# Editing a minibinder against a YceI family protein

The binder covered a patch of loops and one short helix on a YceI family protein from Catalimonadaceae, a surface that mixed hydrophobic and polar side chains. The binder was a 63-residue miniprotein with two helices.

Target sequence: MKNIQNSGIWGLLFGLIIFSAQAQETYEVADNSIMMIKGTSTLHDWESEVTEIKGKARLEVQNQCPLFEKVTLTIPVKSIKSGKSAMDKNTYEALHEREYPTIQFALQQIKPLASGKIQATGELRMVGTLRLVQVEAKYEVVSPSLIRLMGTHTMKMTDFGIEPPTAVFGTIKTGDEITINYTLYLNNIN

Starting binder sequence: MRRRRRDDDEDDEIAAELIKMASEVFMKLMEYEKNGGGGDPEEYRRLQRRLRILKRKIRKYMF

All structures and binding effects described here were computed, not measured. Each mutant carried two edits to the binder and was compared with the template, meaning the best design up to that point.

1. Mutant S23E, K55L had far lower predicted affinity than the template. Binder Ser23, in helix 1, had rested against target Phe169. Lys55, in helix 2, had lain along target Leu43, Thr171 and Ile172 and hydrogen-bonded to the Thr171 backbone. The mutant could not be placed reliably on the target. Leucine cannot make that bond, and glutamate brings a charge beside an aromatic ring, so either edit could have been responsible.

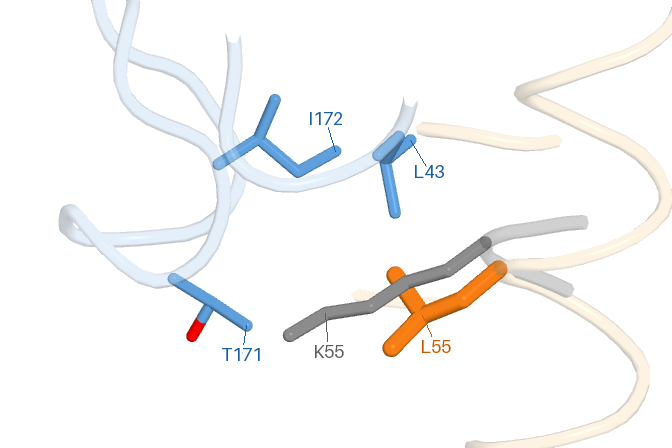
K55L near target Leu43, Thr171 and Ile172, with the old side chain in gray, the new one in orange and target residues in blue. Dashes in these pictures mark polar contacts in a single prediction; the text counts only contacts that most of the models share.

2. Modeling suggested that, with R6S and F26Y, the binder gained affinity. Loop position 6 had no lasting contact with the target as arginine or serine. In helix 1, Tyr26 met target Phe169 and Thr171 just as Phe26 had, keeping the aromatic ring while adding a hydroxyl. The contacts did not explain the gain. This mutant became the template.

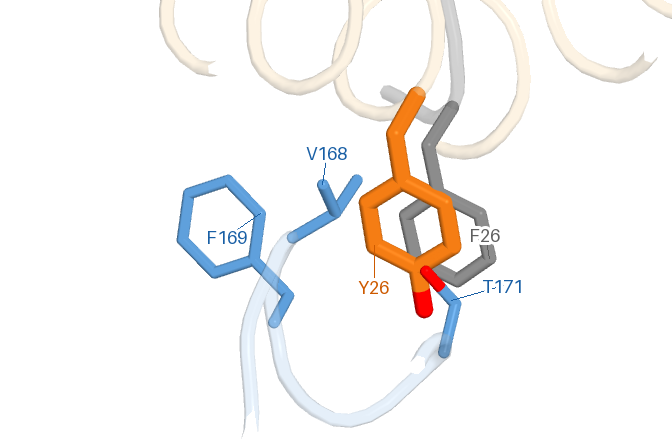
F26Y beside target Val168, Phe169 and Thr171.

3. S23N with M30R was a probable wash for predicted binding. Asn23 leaned on target Phe169 as serine had, while position 30, also in helix 1, made no stable contact before or after. A somewhat larger, uncharged polar residue seemed acceptable at 23. The template was kept.

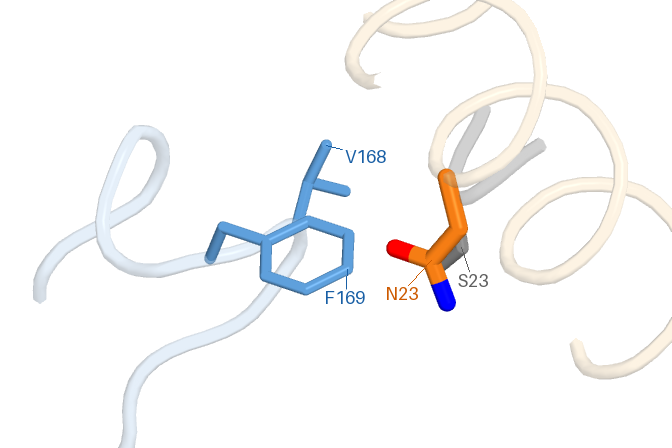
S23N beside target Val168 and Phe169.

4. For mutant D12K, F63Y, predicted affinity fell far below the template's, and no dependable bound structure emerged. Asp12, in helix 1, had formed a salt bridge with target Lys89 and hydrogen bonds to Ser85 and the Ala86 backbone. A lysine there would face a like charge. The binder's terminal Phe63 had nestled against target Ser41, Leu43 and Ile172, where an added hydroxyl might also have been costly.

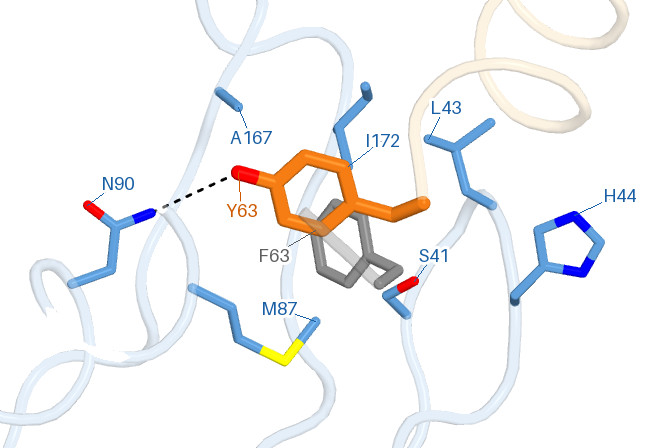
F63Y among target Ser41, Leu43, His44, Met87, Asn90, Ala167 and Ile172.

5. Modeling suggested that, after D8F and I19A, the binder lost much of its affinity. Both sites lay in helix 1, where Asp8 had touched target Ser85 and Ile19 had only grazed Ala167 and Val168. The mutant's position on the target was uncertain. A bulky ring may have suited the small, polar serine poorly, or trimming Ile19 may have removed support within the binder.

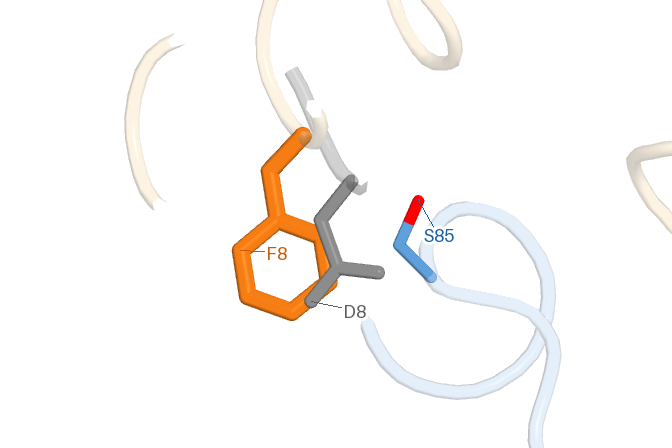
D8F beside target Ser85.

6. S23D with M62L was a probable impairment to predicted binding. Asp23 still touched target Phe169, and Leu62, in the binder's C-terminal tail, touched Ala86 as methionine had. However, the backbone hydrogen bond from binder Arg59 to target Lys84 disappeared. Since the similarly sized asparagine had been tolerated at 23, the negative charge was a suspect, though branched leucine could also have shifted the tail.

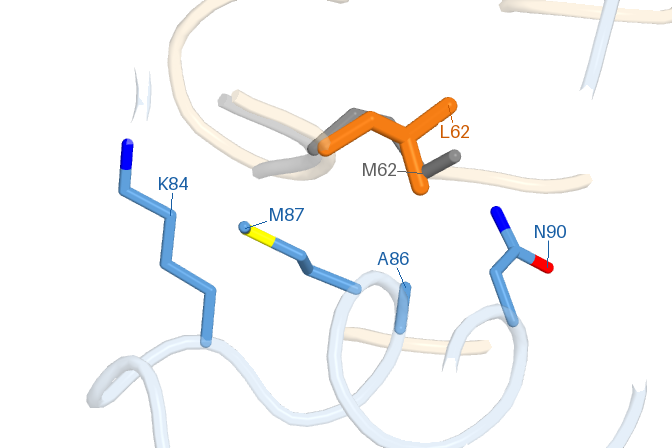
M62L near target Lys84, Ala86, Met87 and Asn90.

7. Mutant I58T, R59F showed much lower computed affinity than the template. In helix 2, Ile58 had made a hydrophobic contact with target Ile172, while Arg59 had lain against His44 and shared a backbone hydrogen bond with Lys84. No convincing complex was found. Threonine offers less greasy surface, and phenylalanine replaces a flexible, charged chain with a rigid ring, so both edits were plausible causes.

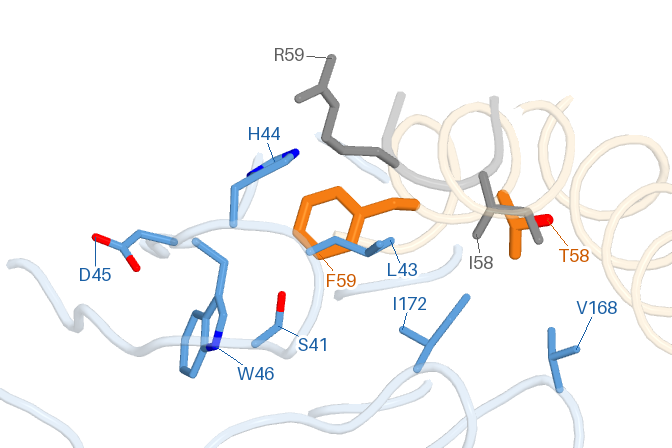
R59F and I58T near target Ser41, Leu43, His44, Asp45, Trp46, Val168 and Ile172.

8. Modeling suggested that K55R and Y61E together cost the binder a great deal of affinity, leaving its placement unresolved. Binder Lys55 had contacted target Leu43 and Ile172 and hydrogen-bonded to Thr171. Tyr61, at the end of helix 2, had only brushed Lys84, Ala86 and Met87. Arginine kept the charge but broadened the tip, whereas glutamate exchanged a ring for an acid. This pair could not separate their effects.

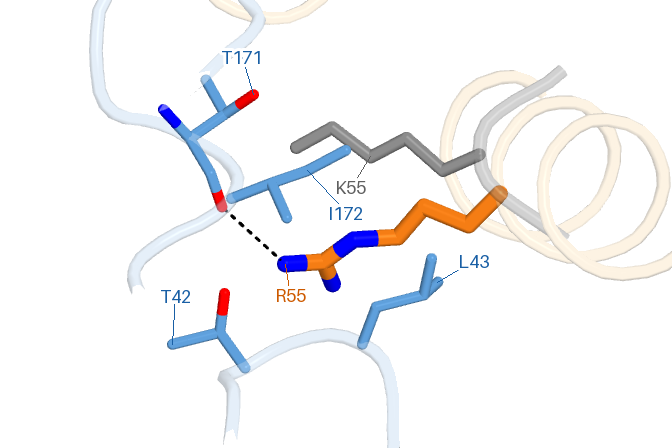
K55R near target Thr42, Leu43, Thr171 and Ile172.

9. M27L with M62V probably made little difference to predicted binding. In helix 1, Leu27 took over methionine's contact with target Phe169, one hydrophobic chain standing in for another. The shorter Val62 gave up the firm contact with Ala86 and merely skimmed it, along with Lys84, Met87 and Asn90. Methionine itself appeared dispensable at both sites. The template was unchanged.

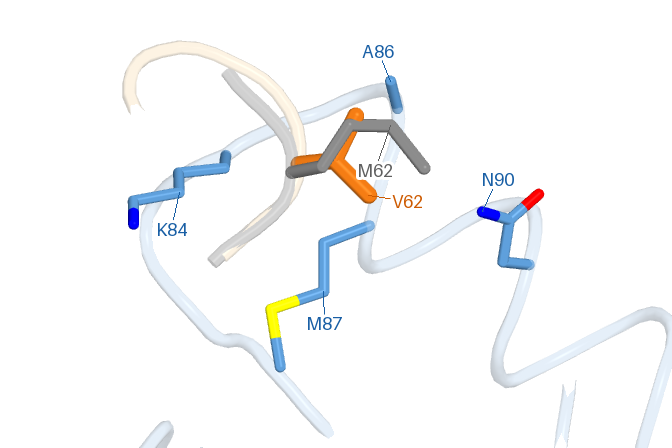
M62V near target Lys84, Ala86, Met87 and Asn90.

10. Mutant K60Y, M62A was predicted to bind far more weakly than the template and had no reliable bound arrangement. Lys60, in helix 2, had been at the fringe of target Lys84, and Met62 had rested on Ala86. Valine had sufficed at 62, but alanine may have left too little side chain. Alternatively, the new ring at 60 may have disturbed the end of the helix.

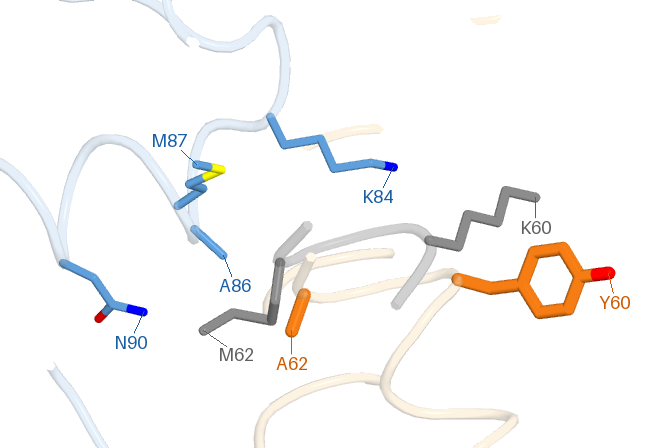
M62A and K60Y near target Lys84, Ala86, Met87 and Asn90.

11. Modeling suggested that, upon A22P and S23D, affinity dropped sharply. Binder Ala22 and Ser23 had sat against target Val168 and Phe169, but the mutant could not be positioned with confidence. S23D had appeared in a milder loss in mutant 6, so proline probably added to the damage. It lacks the backbone NH needed in the middle of a helix.

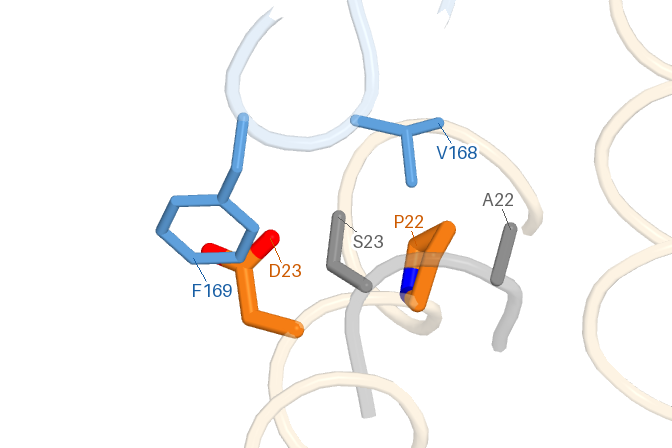
S23D and A22P laid onto the earlier design's pose, beside target Val168 and Phe169.

12. G37P with M62W was a probable large improvement in predicted binding. Position 37, in the loop between the binder's helices, had no lasting target contact either way. Where Met62 had touched only Ala86, Trp62 spread across target Asn90, Pro165, Thr166, Ala167 and Ile172. It also hydrogen-bonded to Asn90 and made backbone hydrogen bonds with His44 and Lys84. Binder Tyr61 gained a backbone-to-backbone bond with target Met87. Binder Phe63 traded its packing against Ser41 and Ile172 for contact with Met87 and a backbone bond to Ser41. The broad indole, with its NH donor, seemed well suited to this partly polar site, although proline may have helped by stiffening the loop. This mutant became the template.

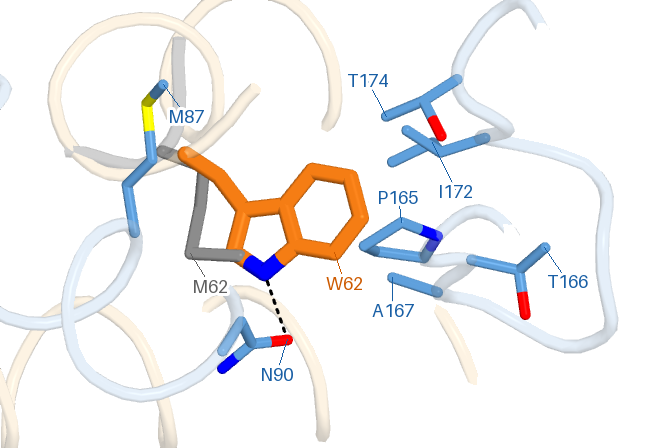
M62W among target Met87, Asn90, Pro165, Thr166, Ala167, Ile172 and Thr174.

13. Mutant K55M, W62Y had far lower predicted affinity than the new template. Met55 still reached target Leu43 and Ile172 but lost all contact with Thr171. Tyr62 kept the bonds to Asn90 and His44, yet lost Lys84, Pro165 and Thr166. Binder Tyr61 also lost its bond to target Met87, and Phe63 left Thr91. The smaller ring apparently filled the site less well, though removing lysine's amine may have contributed.

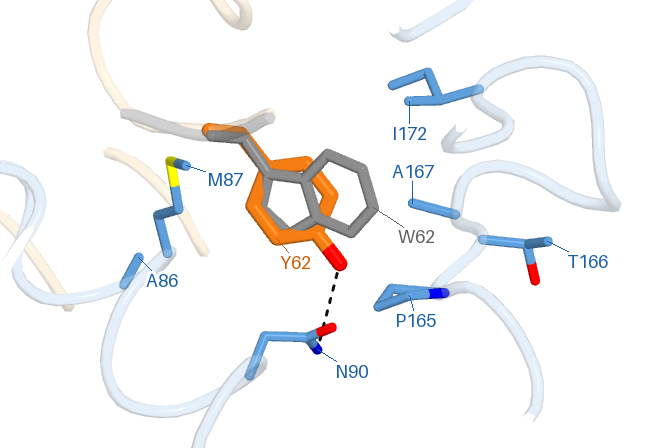
W62Y among target Ala86, Met87, Asn90, Pro165, Thr166, Ala167 and Ile172.

14. Modeling suggested that, with A22G and R59N, the binder lost affinity. Lacking alanine's methyl group, Gly22 scarcely reached target Val168. Asn59 retained arginine's contacts with Leu43, His44 and Lys84 and added a hydrogen bond to His44, while binder Lys55 lost one to Thr171. Glycine's weaker packing and poor helix propensity may have outweighed the new bond.

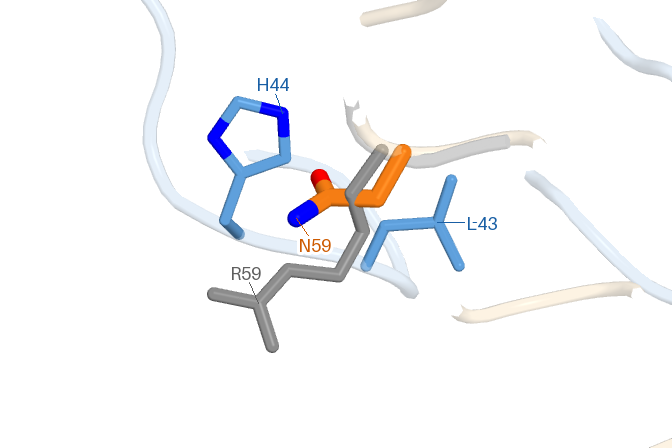
R59N beside target Leu43 and His44.

15. A22S with I58L was a probable wash in predicted affinity. Ser22 stayed against target Val168, suggesting that a small side chain was enough. Leu58 met target Leu43 instead of Ile172, exchanging one hydrophobic partner for another. Binder Lys55 lost its bond to the Thr171 backbone without an evident net cost. The template stood.

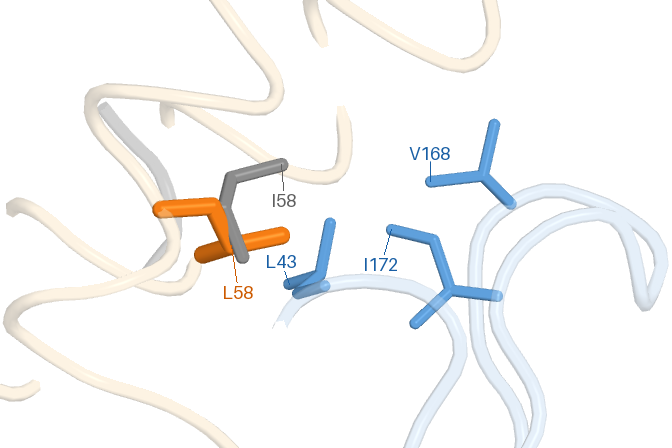
I58L near target Leu43, Val168 and Ile172.

16. Mutant L51R, K55R had about the same predicted affinity as the template, which was retained. In helix 2, Leu51 had grazed target Val168, and Arg51 made no persistent contact. Arg55 kept only Leu43, giving up Ile172 and the hydrogen bonds to Thr171. Those bonds therefore seemed dispensable here. This cast suspicion on Y61E in mutant 8, although that earlier template had lacked Trp62.

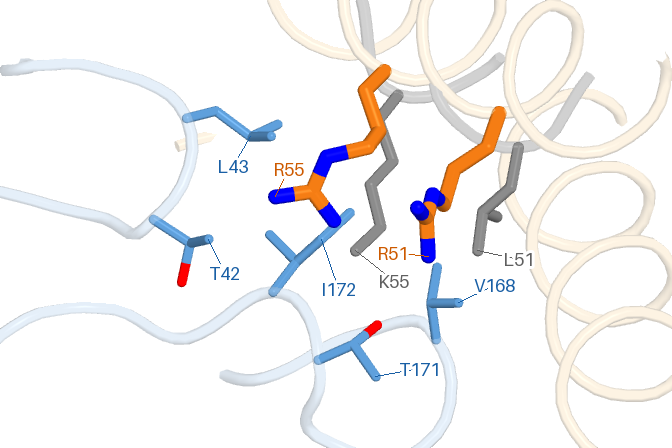
K55R and L51R near target Thr42, Leu43, Val168, Thr171 and Ile172.

The best design overall was mutant 12, carrying R6S, F26Y, G37P and M62W. Its predicted binding was far better than the starting design's, and its interface was modeled with confidence.

Final binder sequence: MRRRRSDDDEDDEIAAELIKMASEVYMKLMEYEKNGPGGDPEEYRRLQRRLRILKRKIRKYWF

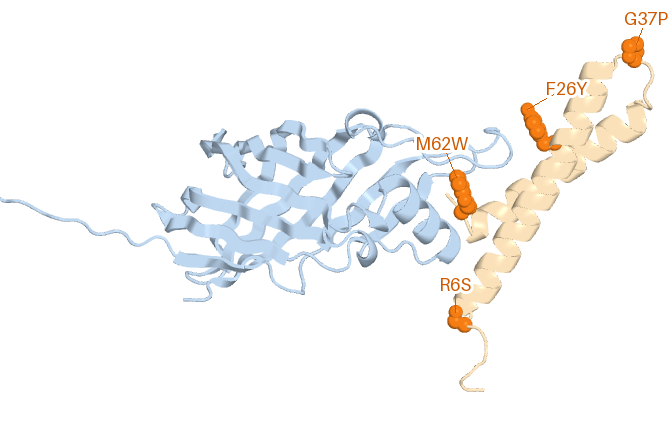
The final complex, with the target in pale blue, the binder in pale orange and side chains that differ from the start as orange spheres.

The predictions favored a binder whose tail filled the space between the target's helix and loops. Tryptophan at 62 reached target Asn90, Pro165 to Ala167 and Ile172, flanked by binder Tyr61 bonding to Met87 and Phe63 lying against Trp46, Met87, Thr91, Pro165 and Thr174. In helix 1, they favored aspartates at 8 and 12 facing target Ser85 and Lys89, and a small residue at 22 against Val168. Target Phe169 was best served by an uncharged polar residue at 23, an aromatic at 26 and a hydrophobic chain at 27. In helix 2, facing target Leu43, His44 and Ile172, they favored a long basic residue at 55, isoleucine or leucine at 58, and arginine at 59.

Because edits came in pairs, the warnings were less certain. The predictions argued against a positive charge at 12, acids at 23 or 61, proline or glycine at 22, purely hydrophobic replacements at 8, 55 or 59, and shrinking the tryptophan at 62.